# Swapping side chains on a minibinder for a Dehalococcoidia protein

The target is a restriction endonuclease domain-containing protein from a Dehalococcoidia bacterium.

Target sequence: MPVKELRDQRHTGTVAEIAQSRFPYPSEDHPELETLLNDPEPSMSVGEWEGEPLYPDIVVVRRPGQWLEFMAQVETADTMTDEQAEKKWLPFSKMGELLLYVPAGQVQQAKRLCRKHGINYKGIRTWRYRPVWGLTIAEA

Starting minibinder: NLWKRFLSPEDIKFIRHNFRGDKRYLRITFQVISDMAKGRAEKASQEMNQVLFRLPPKFKREIIAALDRAHERIEAAKRRRRARRQ

Folding the sequences together gives this model.
Amino acid sequence: MPVKELRDQRHTGTVAEIAQSRFPYPSEDHPELETLLNDPEPSMSVGEWEGEPLYPDIVVVRRPGQWLEFMAQVETADTMTDEQAEKKWLPFSKMGELLLYVPAGQVQQAKRLCRKHGINYKGIRTWRYRPVWGLTIAEA
Amino acid sequence: NLWKRFLSPEDIKFIRHNFRGDKRYLRITFQVISDMAKGRAEKASQEMNQVLFRLPPKFKREIIAALDRAHERIEAAKRRRRARRQ
Repeated sequence: MPVKELRDQRHTGTVAEIAQSRFPYPSEDHPELETLLNDPEPSMSVGEWEGEPLYPDIVVVRRPGQWLEFMAQVETADTMTDEQAEKKWLPFSKMGELLLYVPAGQVQQAKRLCRKHGINYKGIRTWRYRPVWGLTIAEA
Repeated sequence: NLWKRFLSPEDIKFIRHNFRGDKRYLRITFQVISDMAKGRAEKASQEMNQVLFRLPPKFKREIIAALDRAHERIEAAKRRRRARRQ
């Protein structure tokens, strides 16, 4: 399998696991919330930027009106770039509260990119796959 | 105009009061209700997100409550139309 397809599958799997682990909505405690995913396929735009619809990886809305509660974007090591921050994080951050899920060890890079591009985020969390424990997530 | 059918007088007064300093937000809010009434829920959400994001949390919750009341009235009206056609 080509390296790009493996990275895409890992991103899709990581988005799904983070959503299931952290944002399992609707739930008994939060029947008014709903988690929507935009990977592998777009499903819910949060707005437009320069004529293009915006699709954060994870979108949490409040029902019944689908009012945006917050967004989460999942990055991999190869997407921790100026282009990603400029083309995705910045526009997302203008639509609502943005959480960034970045690979373990990448918190300072995420902060530098946000500072450089004027991006206000709600929080940064890290993710990693451990051999026995699977996906783990930590606050930055 | 269409939005007047789906908001109570109390909700109209509350919305006008909260946005009295920025008529753009007022117009957006009423347009959102009109779009909901036309079945454009995703468009309505997209239009409203930036307004809601700029509100203090208490006012955001109260505006969302008013929008949800409007949504229920819109859905009730649709149910009445469907029932008459059957």

Every structure here is computed, and every binding outcome is inferred from those structures rather than measured.

## Mutant 1: R61D

Is the R61D mutant predicted to bind the target more strongly than the starting design?

Prediction: No, it appears to bind far more weakly.

R61, on binder helix 5, has no consistent partner on the target, yet reversing its charge leaves the binder without a reliable placement. The contacts do not explain the loss. The starting design remains the current lead.

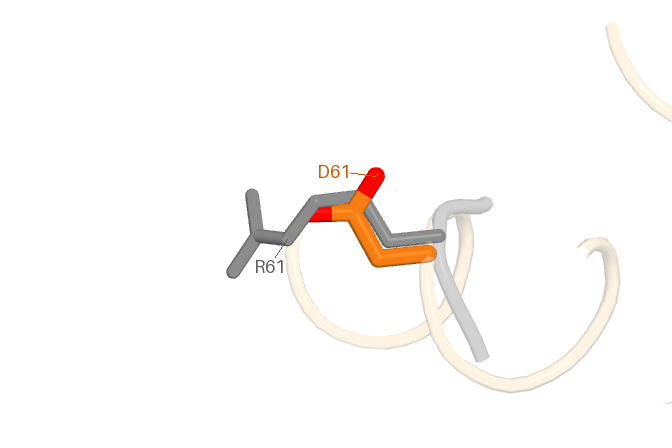
R61D overlaid on the earlier design's pose, with no target residue near enough to draw; close-ups show the old side chain in gray, the new one in orange and any target residues in blue. Throughout, dashed lines are the polar contacts of just the one model drawn; some don't hold up in repeat predictions, and the text doesn't count them.

## Mutant 2: E42H/S45L

Would E42H/S45L bind more weakly than the current lead, or more strongly?

Prediction: More weakly, most likely.

On binder helix 4, E42 touches target M44 and hydrogen-bonds to the backbone of target S45. The binder's own S45 bonds to the backbone of target Q66 and lies against Q66 and W67. The mutant's docking is uncertain. Leucine may crowd a spot that suits serine, but either swap could be responsible.

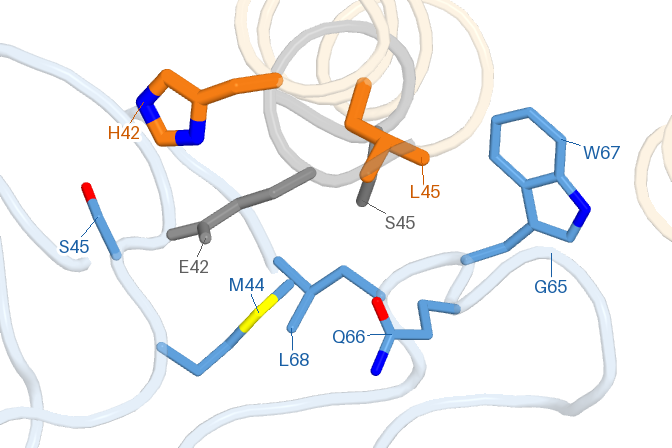
E42H/S45L, with target M44, S45, Q66 and W67 among the residues shown.

## Mutant 3: Q46V/N49M

Claim: Q46V/N49M and the current lead bind about equally. True or false?

Prediction: False; the mutant is expected to bind far worse.

These helix 4 amides reach for the target's main chain. Binder Q46 hydrogen-bonds to both backbone and side chain of target S45, while binder N49 bonds to the backbones of target V46 and L68. Valine and methionine cannot reproduce those bonds, which may be why no convincing complex forms.

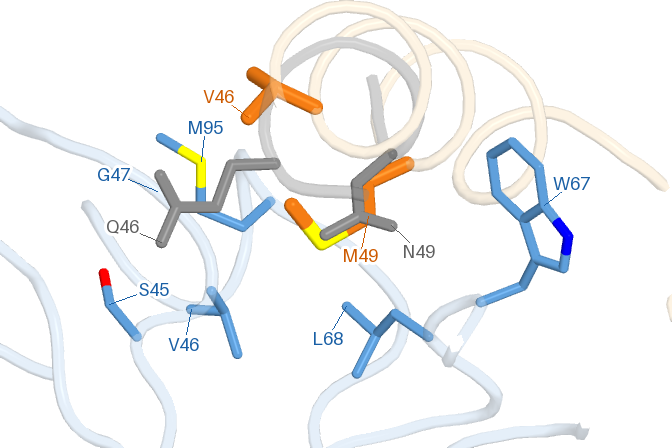
Q46V/N49M beside target S45, V46, G47, W67, L68 and M95.

## Mutant 4: F53T

Is F53T predicted to bind more strongly than the current lead?

Prediction: No, binding appears much weaker.

Binder F53, on helix 4, rests against the target loop at G96 and E97. Glycine leaves the backbone accessible to a broad, flat ring. Threonine is probably too small to cover that surface, and the mutant has no well-defined position on the target.

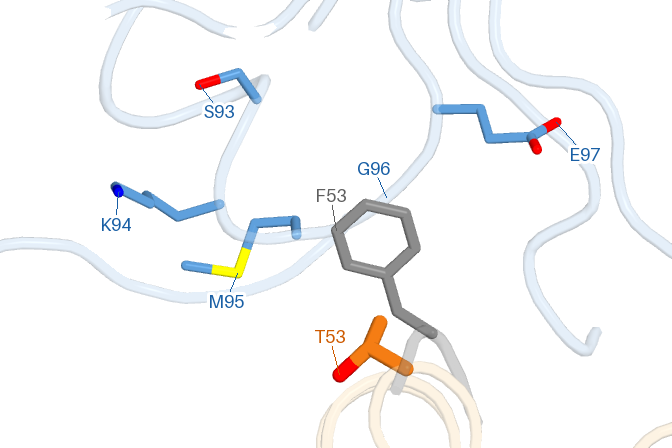
F53T overlaid on the earlier design's pose, with target S93 through E97.

## Mutant 5: M36L/D68V

Would M36L/D68V weaken or strengthen binding relative to the current lead?

Prediction: Weaken it, most likely, and by a lot.

Both binder residues meet target W67. M36 leans on it from helix 3, while D68 hydrogen-bonds to it from helix 5 and also touches target P64. Leucine changes the shape of a nonpolar contact, and valine removes a hydrogen-bond acceptor. Either could account for the mutant's unsettled docking.

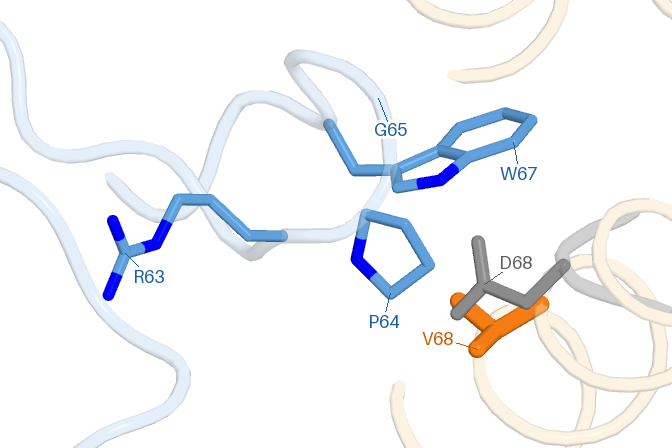
The D68V swap with target R63, P64, G65 and W67.

## Mutant 6: R61D/D68Q

True or false: R61D/D68Q binds about as well as the current lead?

Prediction: False; the mutant is modelled to bind better.

On helix 5, binder D61 now forms a salt bridge with target R62. Binder Q68 still touches target P64, but trades the bond to W67 for bonds to the backbones of R63 and P64. Glutamine is longer than aspartate and can donate hydrogen bonds. Elsewhere, binder K60 gains a bond to the backbone of target L68, while binder E42 and L52 lose touch with target M44 and W67, respectively.

R61D alone fares badly, so D68Q makes the difference when D61 is present. Perhaps two aspartates on this face of the helix are unfavorable. Both swaps carry forward in the new lead.

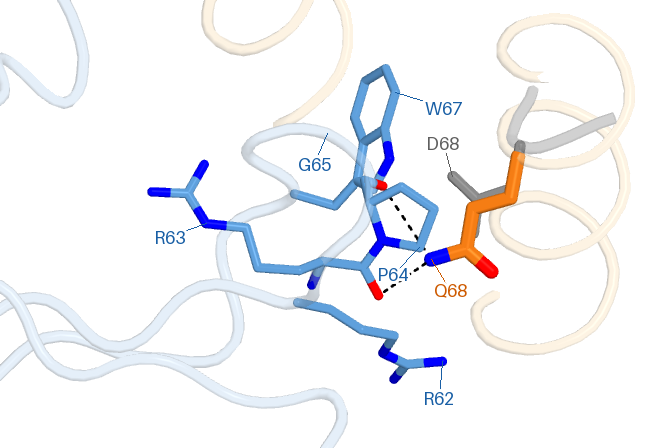
The D68Q swap with target R62, R63, P64, G65 and W67.

## Mutant 7: N49D

Is N49D predicted to tighten binding over the current lead?

Prediction: No, it appears to loosen it greatly.

Binder N49 sits against target L68 and hydrogen-bonds to its backbone. Aspartate has nearly the same shape, but carries a charge and lacks the donor group. The binder loses its defined placement, suggesting that this helix 4 position needs the amide.

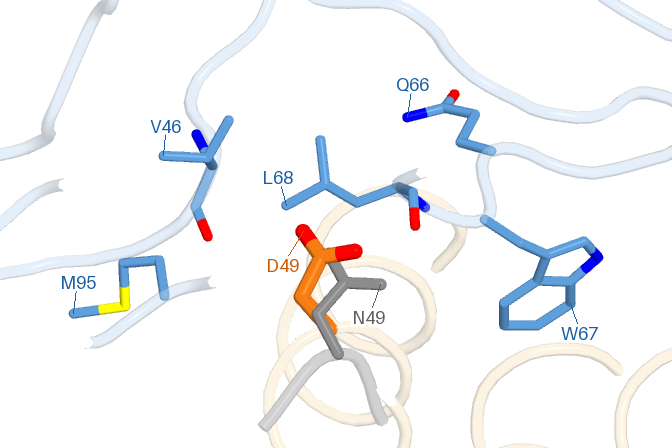
N49D overlaid on the earlier design's pose, with target V46, Q66, W67, L68 and M95.

## Mutant 8: L67F

Would L67F be a weaker or a stronger binder than the current lead?

Prediction: Far weaker, most likely.

Binder L67, on helix 5, is one of the nonpolar side chains surrounding target W67. Phenylalanine is also hydrophobic, but its larger, rigid ring may leave too little room for the tryptophan. No dependable bound arrangement emerges.

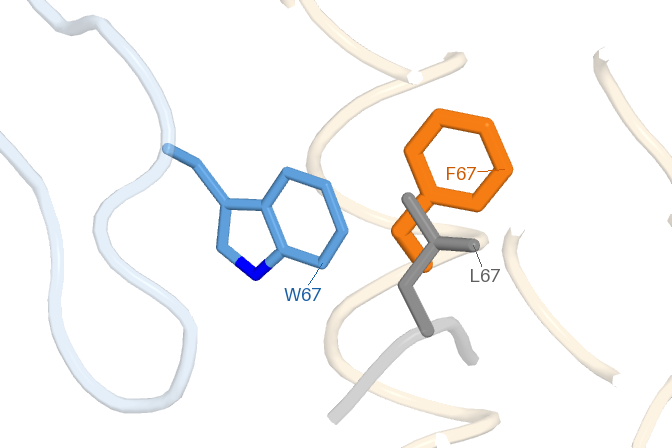
Binder swap L67F next to target W67.

## Mutant 9: H71V

Claim: H71V leaves binding about level with the current lead. True or false?

Prediction: False; the mutant is computed to bind better.

Binder H71, on helix 5, touches target P64, and valine keeps that contact. A compact nonpolar side chain may suit the proline ring better than polar histidine does. The gain comes despite lost backbone hydrogen bonds from binder K60 to target L68 and from binder Q68 to target P64. H71V joins the current lead.

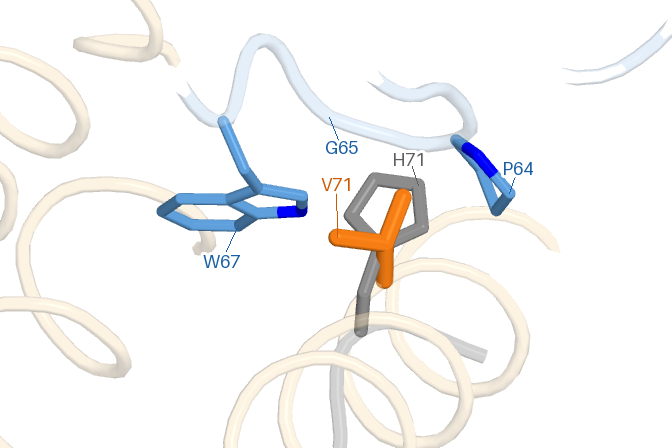
H71V with target P64, G65 and W67.

## Mutant 10: Q46D

Is Q46D expected to bind more tightly than the current lead?

Prediction: No, it appears to bind far less tightly.

Besides bonding to target S45, binder Q46 lies along the target strand at V46 and G47. Aspartate is shorter and cannot donate a hydrogen bond, and the mutant docks without a clear orientation. Glutamine's reach and amide probably both matter, which also fits Q46V/N49M.

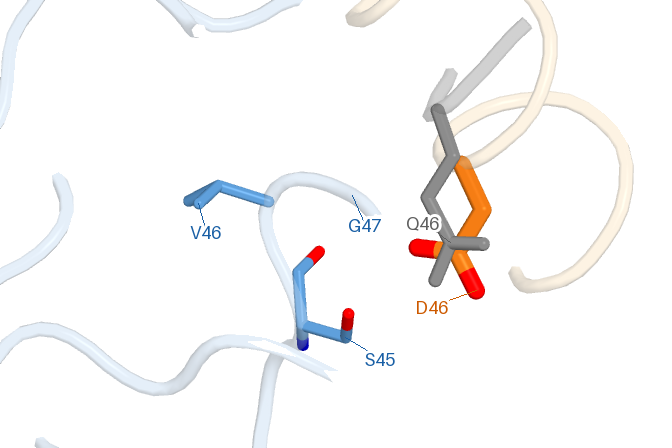
Q46D beside target S45, V46 and G47.

## Mutant 11: L67I

Would L67I bind less strongly than the current lead, or more?

Prediction: Much less strongly, most likely.

Isoleucine matches leucine in size but branches nearer the backbone. Even this change beside target W67 makes the complex uncertain. Together with L67F, it suggests that binder position 67 depends on leucine's particular shape.

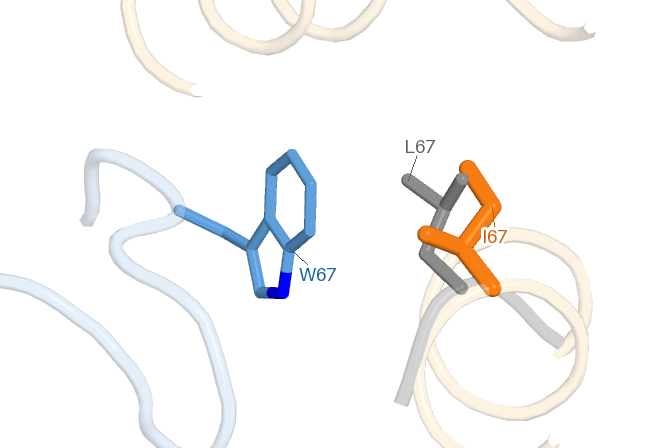
L67I overlaid on the earlier design's pose, next to target W67.

## Mutant 12: F53N

True or false: F53N and the current lead are about evenly matched?

Prediction: False; the mutant is expected to bind much worse.

In the current lead, binder F53 covers target K94 and G96. With a small, polar asparagine there, the binder cannot be placed reliably. As with threonine, the likely cost is the missing ring surface.

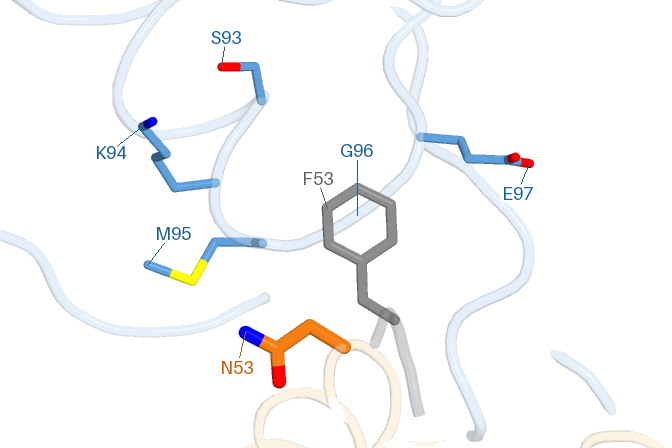
F53N overlaid on the earlier design's pose, with target S93 through E97.

## Mutant 13: I64F

Is I64F predicted to hold the target more firmly than the current lead does?

Prediction: No, its hold appears far weaker.

Binder I64, on helix 5, nestles against target R62 and W67. A phenyl ring can pair well with arginine or tryptophan, but here it may simply be too bulky. The mutant finds no settled position.

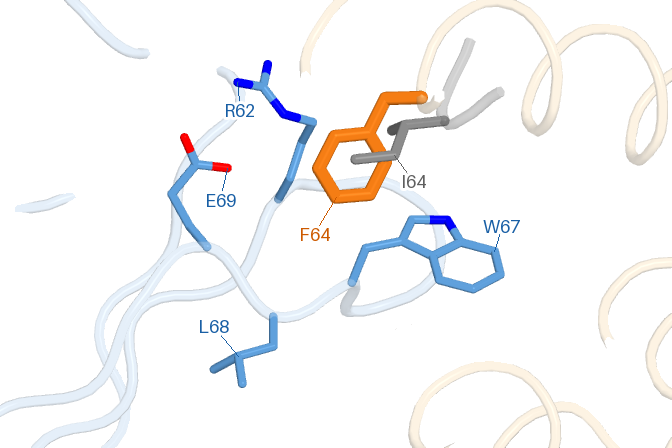
I64F with target R62, W67, L68 and E69.

## Mutant 14: F59L

Would F59L bind more weakly than the current lead, or more strongly?

Prediction: Much more strongly, most likely.

Neither side chain at this helix 5 position makes lasting contact with the target, so the changes appear elsewhere. Binder K43 gains a salt bridge with target E48, and binder S45 gains a hydrogen bond to target Q66. Less favorably, binder K60 approaches the similarly charged target R62. Binder E42 loses its backbone bond to target S45, and binder Q46 and F53 no longer press against target S45 and K94, respectively.

Leucine may let the binder's helices settle differently, though the contacts alone do not explain so large a gain. F59L carries forward.

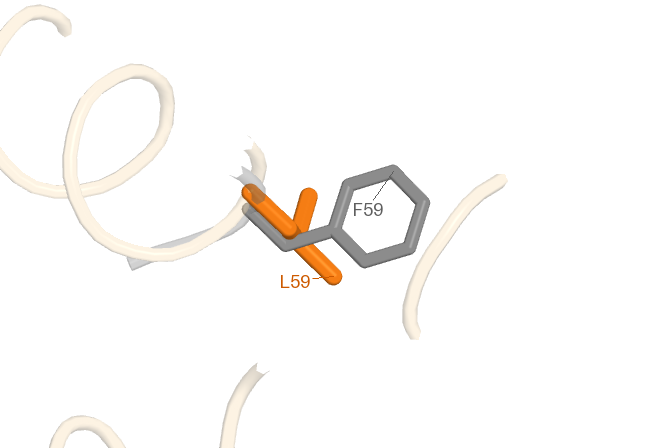
F59L, with no target residue near enough to draw.

## Mutant 15: D61Q

Claim: D61Q and the current lead bind about equally. True or false?

Prediction: True, their computed binding is about equal.

Glutamine gives up binder D61's salt bridge with target R62 and finds no regular partner. Binder I64 also loses contact with R62, but binder K60 no longer sits near that positive charge. These effects may cancel, or the bridge may contribute little. The current lead keeps D61.

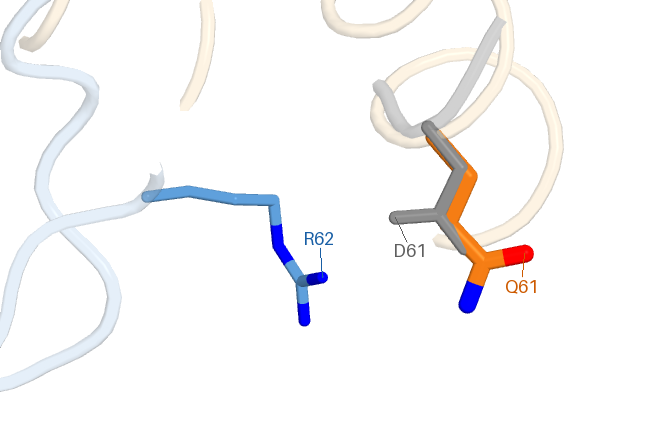
D61Q with target R62.

## Mutant 16: S45K

Is S45K predicted to bind more strongly than the current lead?

Prediction: No, it appears to bind far more weakly.

Binder S45 tucks against target Q66 and hydrogen-bonds to it. With long, charged lysine in its place, the docking becomes unreliable. This helix 4 position probably has room only for a small residue, consistent with E42H/S45L.

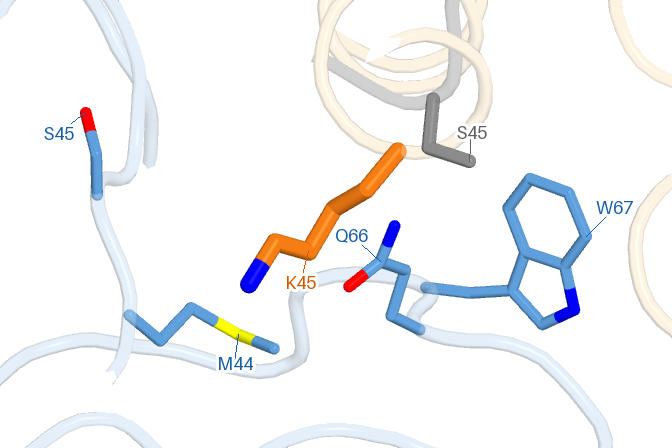
Binder swap S45K overlaid on the earlier design's pose, with target M44, S45, Q66 and W67.

## The final design

The best design in the series carries F59L/R61D/D68Q/H71V. It has a confidently modelled interface and is predicted to bind far better than the start.

Final sequence: NLWKRFLSPEDIKFIRHNFRGDKRYLRITFQVISDMAKGRAEKASQEMNQVLFRLPPKLKDEIIAALQRAVERIEAAKRRRRARRQ

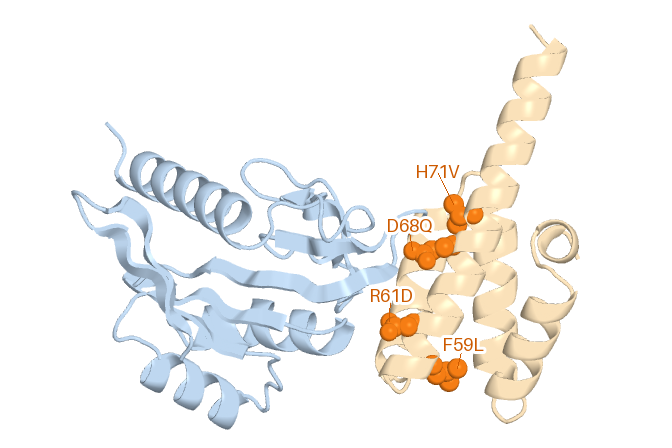
The whole final complex, with the target in pale blue, the binder in pale orange and the side chains that differ from the start as orange spheres.

## What this target wants from a binder

The predictions favor a fitted hydrophobic pocket around target W67, built from binder V32, M36, M48, L52, I64 and L67. Shape appears critical: avoid phenylalanine at 64 or 67, and even isoleucine at 67.

Along binder helix 4, they favor a small serine at 45 against target Q66, amides at 46 and 49 to bond with the target backbone, and phenylalanine at 53 over target G96. Avoid lysine at 45, aspartate at 46 or 49, and small polar residues at 53.

Near target P64, the favored binder residues are glutamine at 68 and compact, nonpolar valine at 71. Binder position 61 accepts aspartate or glutamine in the final setting, so its salt bridge looks optional, but D61 alongside D68 is best avoided. Finally, the predictions strongly favor leucine over phenylalanine at binder position 59, which seems to shape the interface without being part of it.